The target is a KaiB domain-containing protein from Magnetospirillum.

Target sequence: MSGKFELYVAGGAINSQTARRNLETAMARMNGGGEVEVIDVLADPKRALAAGILLTPALVRRQPKPVGMLLGTLTDHEVLLAFIRPADTP

Starting minibinder sequence: MSEKEDVIRFLKMLMKKQKKTYDPKISEHLEKFVEKLEETEDDEDLEDVVDEALDDMRDFVRKENLPVDVDSFKKQLERILRMFRELRKSQ

Computed backbone of the complex, before any changes:
Amino acid sequence: MSGKFELYVAGGAINSQTARRNLETAMARMNGGGEVEVIDVLADPKRALAAGILLTPALVRRQPKPVGMLLGTLTDHEVLLAFIRPADTP
Amino acid sequence: MSEKEDVIRFLKMLMKKQKKTYDPKISEHLEKFVEKLEETEDDEDLEDVVDEALDDMRDFVRKENLPVDVDSFKKQLERILRMFRELRKSQ
């Protein structure tokens, strides 16, 4: 089953662009990896606040459980791949 | 409960959620931010104190070269202040 992820960003800021690119690369290695919704905190601060997002970029994993979060540009590819993998993948 | 106390309480709850972040330096700085807000005198303008704390956060992120954007932090603080002001007007 593919996962469900939310990437919180701050408009076109460079760190947010970097996280977006790193996530896309990791998802491509996972043959799609799951669904990703991108939320711009500057456009929708209420939604980001409800999710507990103070700083961006932030990647939230809604599925698989448990809910998790990675903060920053997602530069450590091994950490990112482990975070987005389905729970039953070795 | 005062507007200041409501804002501080809410920020503390958000900080608990963010403690699972990748970089503990940010978590430590956010805790110091909350302590600064708690020390604000009753006669100080909360918006001015928040603006000063945002400047401190920007300096911290630059000094430590952290891979995060502070504009979202500013936006979230503005949203929190707006939310509590609207609640108080409706009372």

All structures and outcomes here are computed predictions, and none has been tested by experiment.

## Candidate 1

Problem: What does p.Pro67Tyr/p.Asp69Tyr/p.Gln76Phe do to the starting binder, the first template?

Solution: Predicted binding is much weaker, and the template stays. In the template, Pro67 lies against target Thr73, Asp69 hydrogen-bonds to target Ser16 and Thr56, and Gln76 bonds to the backbone of target Ile53. Three aromatic replacements may disrupt these polar anchors, but the candidate cannot be placed reliably, so its contacts are unknown.

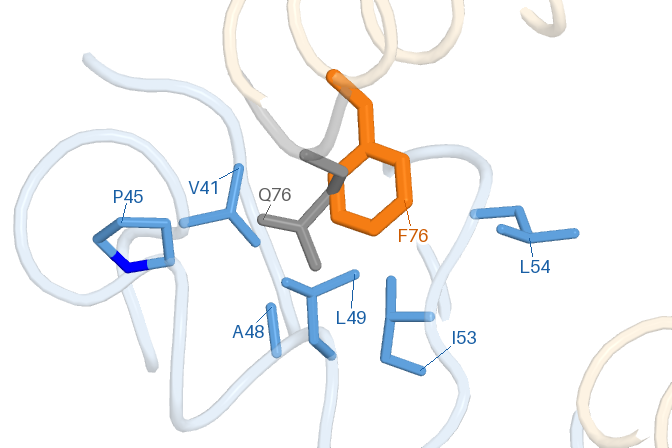
Binder p.Gln76Phe, with the old side chain gray, the new one orange, and target residues including Val41, Leu49 and Ile53 blue. Each close-up shows one of several predicted models, with close polar atoms joined by dashes; the text goes by what most predictions agree on, which may be fewer bonds.

## Candidate 2

Problem: How does the binder fare with p.Leu66Tyr/p.Ile80Met?

Solution: Its predicted binding is weaker, so neither mutation is kept. Binder Leu66 only grazes target Asn15, while binder Ile80 rests on target Leu49. Flexible methionine may hold that leucine less well, though there is no dependable pose to show which mutation matters.

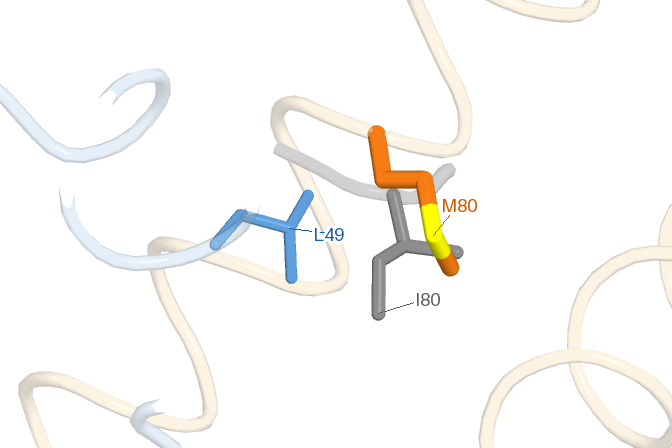
Binder p.Ile80Met beside target Leu49, with the variant laid onto the template's pose.

## Candidate 3

Problem: What follows from p.Thr21Tyr/p.Gln76Tyr?

Solution: Predicted binding is stronger, and this becomes the template. Binder Tyr76 keeps glutamine's hydrogen bond to the target's Ile53 backbone and its packing against Val41, Leu49, Ile53 and Leu54, and adds Pro45 and Ala48. A ring with a polar tip seems suited to this mostly nonpolar pocket. Binder Tyr21 lies on target Gly68 and Met69, whereas threonine merely brushed Leu71. Either tyrosine could drive the gain, which comes despite lost contacts at binder Pro67 and Val68.

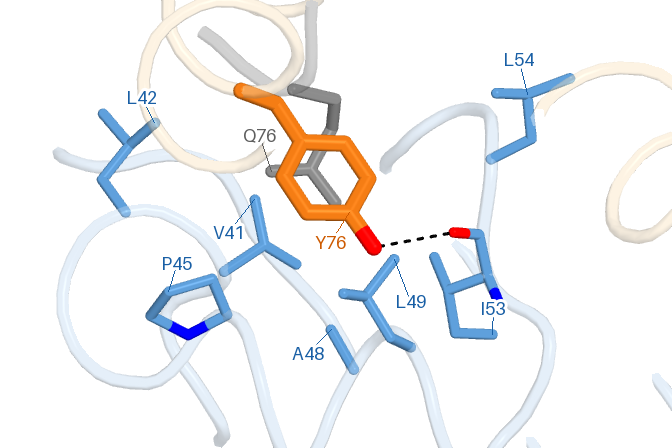
Binder p.Gln76Tyr among target Val41, Pro45, Ala48 and Ile53, with the old binder laid onto the new pose.

## Candidate 4

Problem: Does p.Lys17Arg/p.Arg79Lys make a difference?

Solution: Predicted binding is essentially unchanged, and the template stands. Both mutations conserve positive charge. Binder Lys79 reproduces arginine's hydrogen bond to the target's Leu42 backbone and its packing on Leu42 and Pro45. Binder Arg17 just reaches target Ala50, Ala51 and Gly52, where lysine had no lasting contact.

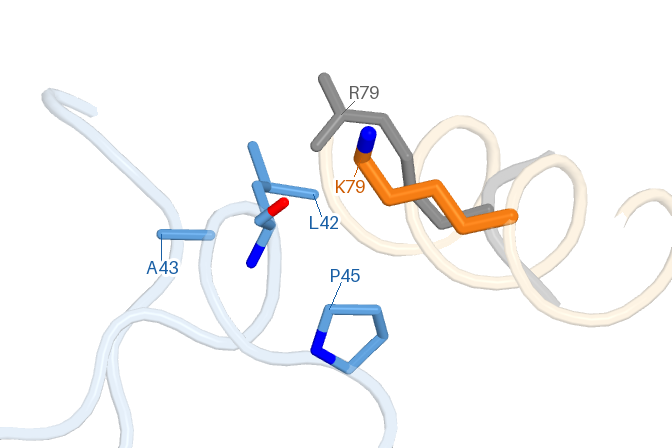
Binder p.Arg79Lys next to target Leu42, Ala43 and Pro45.

## Candidate 5

Problem: What is the effect of p.Phe73His/p.Met83Trp?

Solution: The pair makes predicted binding far weaker and is dropped. The template's Phe73 covers target Leu54 and Leu55, and its Met83 meets target Pro45, Lys46 and Leu49. Histidine may be too polar for the leucines, or tryptophan too bulky for its site. The candidate's placement is too uncertain to tell.

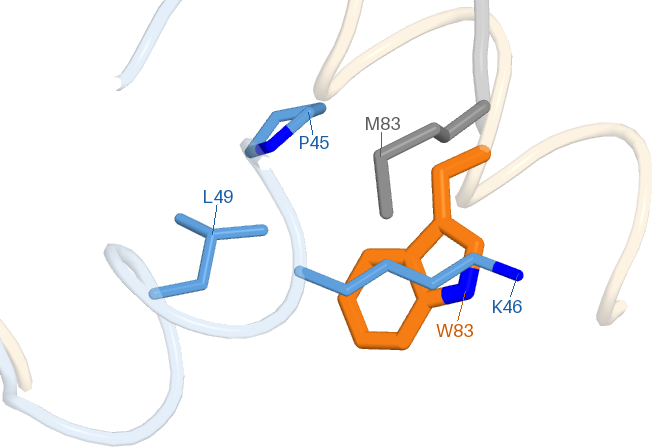
Binder p.Met83Trp with target Pro45, Lys46 and Leu49.

## Candidate 6

Problem: How does p.Leu14Val/p.Lys75Pro compare with the template?

Solution: Predicted binding is far stronger, and both mutations carry forward. Binder Val14 keeps leucine's contact with target Gly52 and adds Leu54. Binder Pro75 only skims target Leu42, which lysine packed against. Elsewhere, binder Met13 meets target Leu49, and binder Gln18 and Tyr22 hydrogen-bond to the target backbone at Gly52 and Ala51, although binder Tyr21 loses its packing. The smaller valine may let the first helix settle better, but its share cannot be separated from proline's.

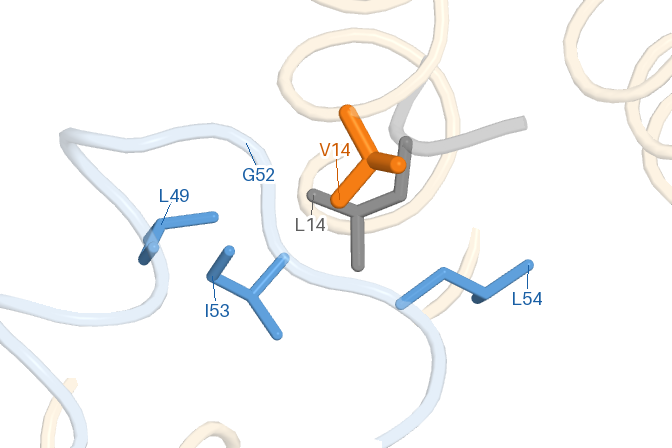
Binder p.Leu14Val near target Leu49, Gly52, Ile53 and Leu54.

## Candidate 7

Problem: What happens with p.Met57Glu/p.Val68Asp/p.Tyr76Ala?

Solution: Much weaker predicted binding leaves the template in place. Binder Glu57 loses methionine's contacts with target Leu54 and Leu55. Binder Asp68 keeps a backbone hydrogen bond to target Asn15 but gives up valine's packing on Leu55, Thr56 and Leu71. Binder Ala76 largely vacates tyrosine's pocket and loses the bond to target Ile53, and the whole binder shifts. Charges facing leucines and an emptied pocket are both plausible causes.

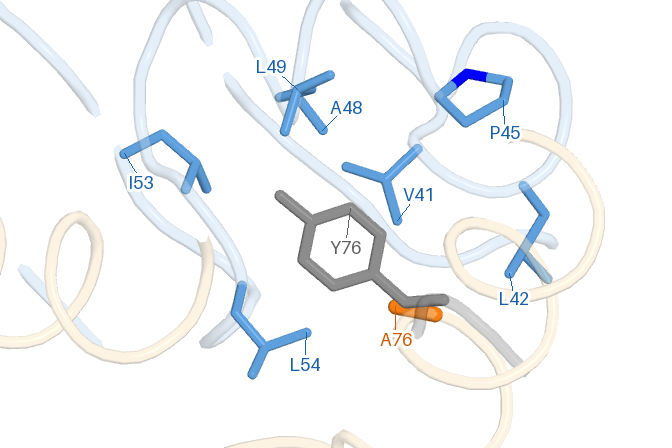
Binder p.Tyr76Ala amid target Val41, Pro45, Ala48, Ile53 and Leu54.

## Candidate 8

Problem: Where does p.Gln18Glu/p.Met83Asn lead?

Solution: It leads to far weaker predicted binding and is set aside. Binder Gln18 hydrogen-bonds to the backbone of target Gly52, whereas Glu18 finds no stable partner, perhaps because glutamate cannot donate a hydrogen bond to a carbonyl. Binder Tyr22 also moves its bond from target Ala51 to Leu54. Binder Asn83 still touches target Lys46, as methionine did, but may contribute to the loss.

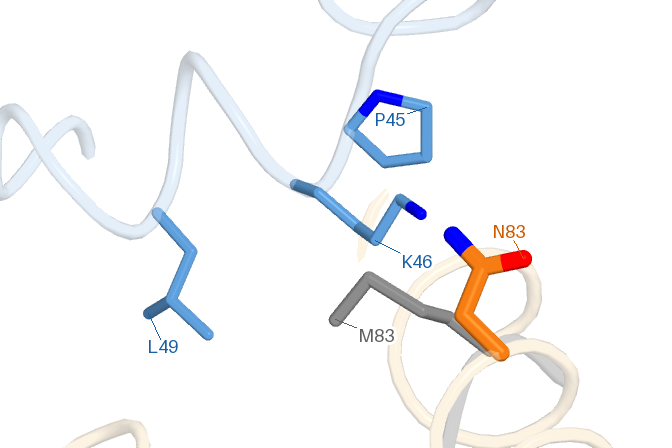
Binder p.Met83Asn alongside target Pro45, Lys46 and Leu49.

## Candidate 9

Problem: What comes of p.Tyr76Leu/p.Met83Ile?

Solution: Predicted binding is weaker than for the template, which is retained. Binder Leu76 still meets target Val41 and Leu54 but loses Pro45, Ala48 and Ile53, including the hydrogen bond. Binder Ile83 adds target Pro45 and Leu49 to methionine's contact with Lys46, apparently too little to make up for a partly filled pocket.

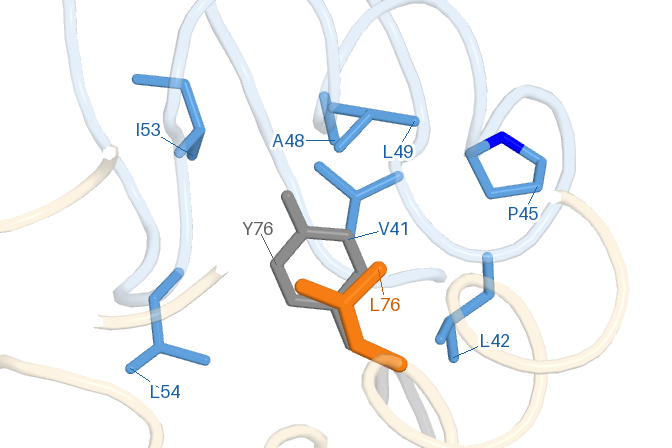
Binder p.Tyr76Leu with target Val41, Pro45, Ala48, Ile53 and Leu54.

## Candidate 10

Problem: How does the binder respond to p.Tyr22Ile/p.Ile26Val?

Solution: Binding is predicted to be weaker, so the template holds. Binder Tyr22 hydrogen-bonds to the target's Ala51 backbone and lies across Val67, Gly68 and Met69. Isoleucine, shorter and without a hydroxyl, packs only against target Leu71. Binder position 26 makes marginal contact before and after, so losing tyrosine is the likelier cause, though it is not tested alone.

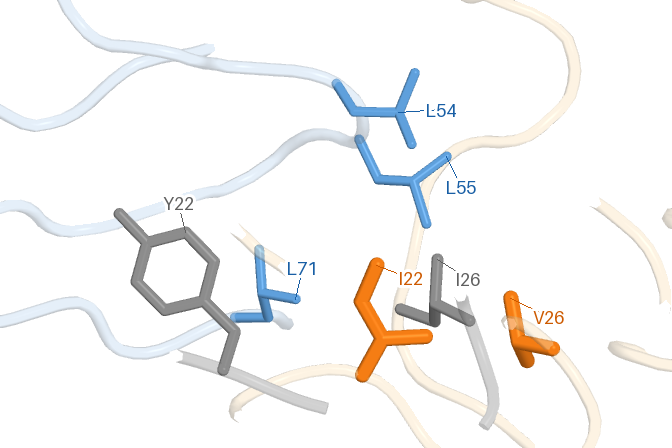
Binder p.Tyr22Ile/p.Ile26Val near target Leu54, Leu55 and Leu71, with the old binder laid onto the new pose.

## Candidate 11

Problem: What does p.Val68Ala/p.Arg79Leu bring?

Solution: Predicted binding becomes much weaker, and both mutations are discarded. In the template, Val68 nestles against target Leu55, Thr56 and Leu71, and Arg79 hydrogen-bonds to the backbone of target Leu42. Alanine offers less nonpolar surface, and leucine's side chain cannot form that bond. Either could matter, but no trustworthy pose emerges.

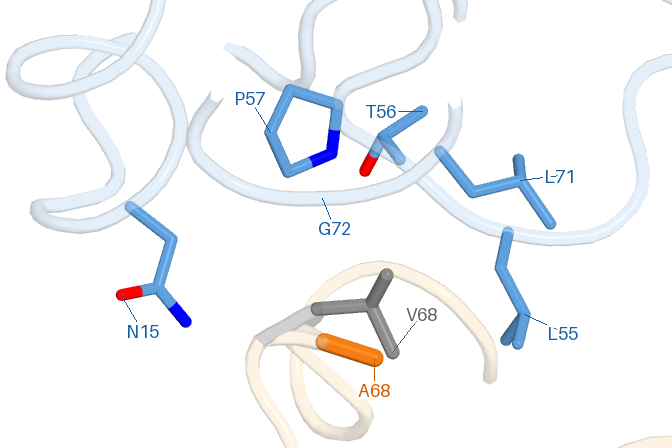
Binder p.Val68Ala beside target Asn15, Leu55, Thr56 and Leu71.

## Candidate 12

Problem: What results from p.Gln18Asn/p.Pro67Gly/p.Val68Leu?

Solution: Stronger predicted binding makes this the new template. Binder Asn18 hydrogen-bonds to the target backbone at both Ala51 and Gly52, where glutamine bonded only to Gly52, and also packs against Gly52 and Met69. Binder Gly67 loosens proline's contact with target Gly72 and Thr73. Binder Leu68 retains target Asn15, Leu55 and Leu71 but loses Thr56. Binder Lys17 and Tyr21 gain contacts while Tyr22 sheds some. The shorter amide may fit the target backbone better, though the three mutations are only tested together.

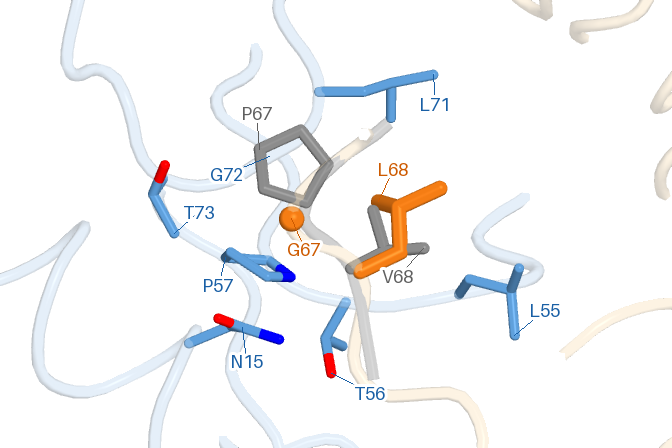
Binder p.Pro67Gly/p.Val68Leu with target Asn15, Leu55, Leu71, Gly72 and Thr73.

## Candidate 13

Problem: How does p.Tyr76Ile/p.Ile80Phe/p.Phe84Tyr turn out?

Solution: Predicted binding is far weaker, and the template is unchanged. Of tyrosine's partners, binder Ile76 keeps only target Val41. Binder Phe80 adds target Ala48 to Pro45 and Leu49, while binder Tyr84 retains little of phenylalanine's contact with target Leu49. A ring at binder position 80 seems unable to stand in for the one at 76.

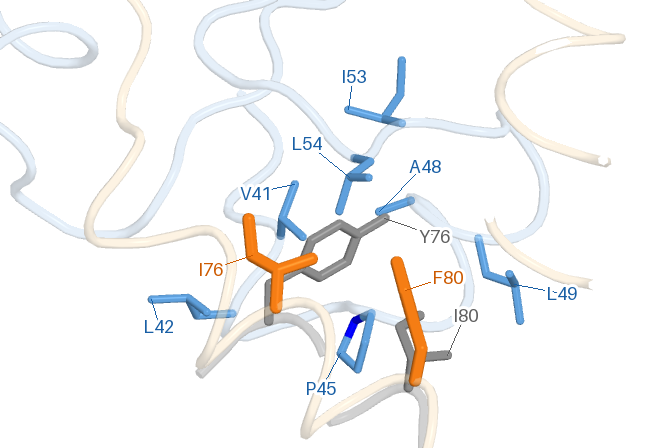
Binder p.Tyr76Ile/p.Ile80Phe among target Val41, Pro45, Ala48 and Leu49.

## Candidate 14

Problem: What changes with p.Tyr76Leu/p.Ser90Arg?

Solution: The candidate has much weaker predicted binding and is not adopted. Binder Leu76 again reaches only target Val41 and Leu54, without tyrosine's hydrogen bond. Neither serine nor arginine at binder position 90 makes steady contact with the target, so the loss most likely comes from removing Tyr76.

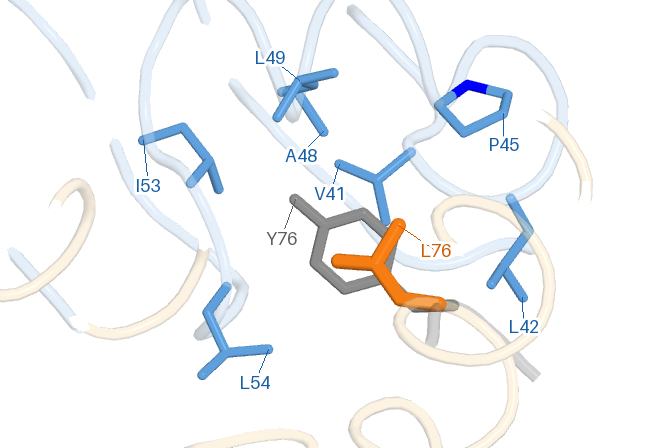
Binder p.Tyr76Leu near target Val41, Pro45, Ile53 and Leu54.

## Candidate 15

Problem: What is the outcome of p.Tyr21His/p.Leu30Gly/p.Phe73Tyr?

Solution: Binding is predicted to be far weaker, so none is kept. Binder His21 holds target Met69 but loses Gly68 and the hydrogen bond to the Val67 backbone. Binder Gly30 and Tyr73 both lose contact with target Leu54, though Tyr73 still meets target Leu55. Thinner packing around that leucine pair may be responsible, and glycine may also destabilize the binder's second helix.

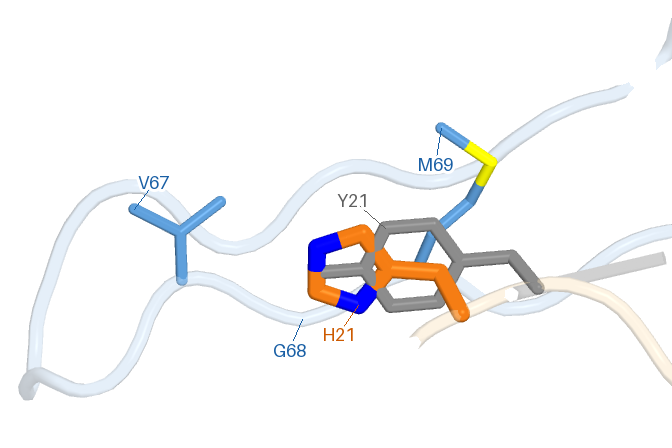
Binder p.Tyr21His next to target Val67, Gly68 and Met69.

## Candidate 16

Problem: How does p.Gly67Asn/p.Phe73Leu perform?

Solution: Predicted binding comes out weaker, and the template remains. Binder Asn67 packs against target Thr73, which glycine only grazed, and binder Leu73 keeps phenylalanine's partners, target Leu54 and Leu55. These contacts do not explain the result, although binder Val14, Lys17 and Asn18 lose some packing elsewhere.

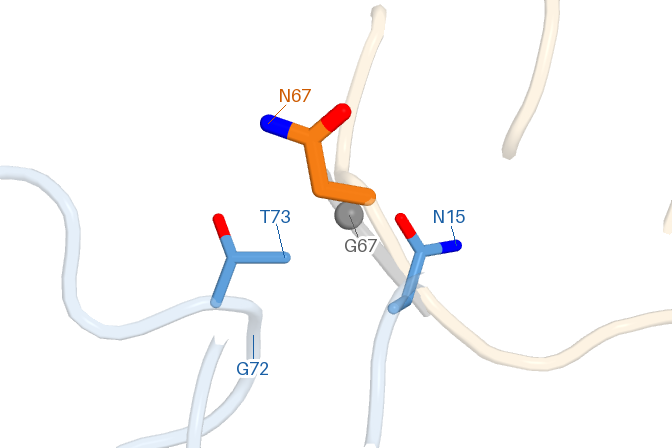
Binder p.Gly67Asn beside target Asn15, Gly72 and Thr73.

## What the target wants

The best design is candidate 12, with far stronger predicted binding than the start. It carries p.Leu14Val/p.Gln18Asn/p.Thr21Tyr/p.Pro67Gly/p.Val68Leu/p.Lys75Pro/p.Gln76Tyr.

Final sequence: MSEKEDVIRFLKMVMKKNKKYYDPKISEHLEKFVEKLEETEDDEDLEDVVDEALDDMRDFVRKENLGLDVDSFKPYLERILRMFRELRKSQ

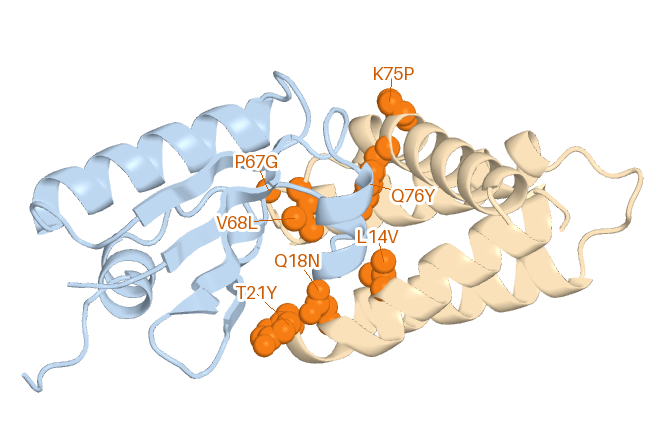
The final complex, with the target pale blue, the binder pale orange and side chains that differ from the start as orange spheres.

The predictions favor nonpolar packing around target Leu49, Leu54 and Leu55, combined with hydrogen bonds to the nearby target backbone. The clearest preference is tyrosine at binder position 76, filling the pocket of target Val41, Pro45, Ala48, Ile53 and Leu54 while bonding to Ile53. On the same binder helix, they favor Phe73 and Ile80 against the leucines, and a long hydrogen-bond donor, arginine or lysine, at 79.

In the binder's loop, the favored designs have valine or leucine at 68 and keep Asp69, which bonds to target Asn15, Ser16 and Thr56. Along and just after the binder's first helix, they have compact Val14, a neutral amide at 18, and tyrosines at 21 and 22.

The predictions argue against small or aliphatic residues at binder position 76, acidic ones at 18, 57 or 68, and replacing Phe73 or Tyr22. Because the mutations come in groups, each of these single-position preferences remains an inference.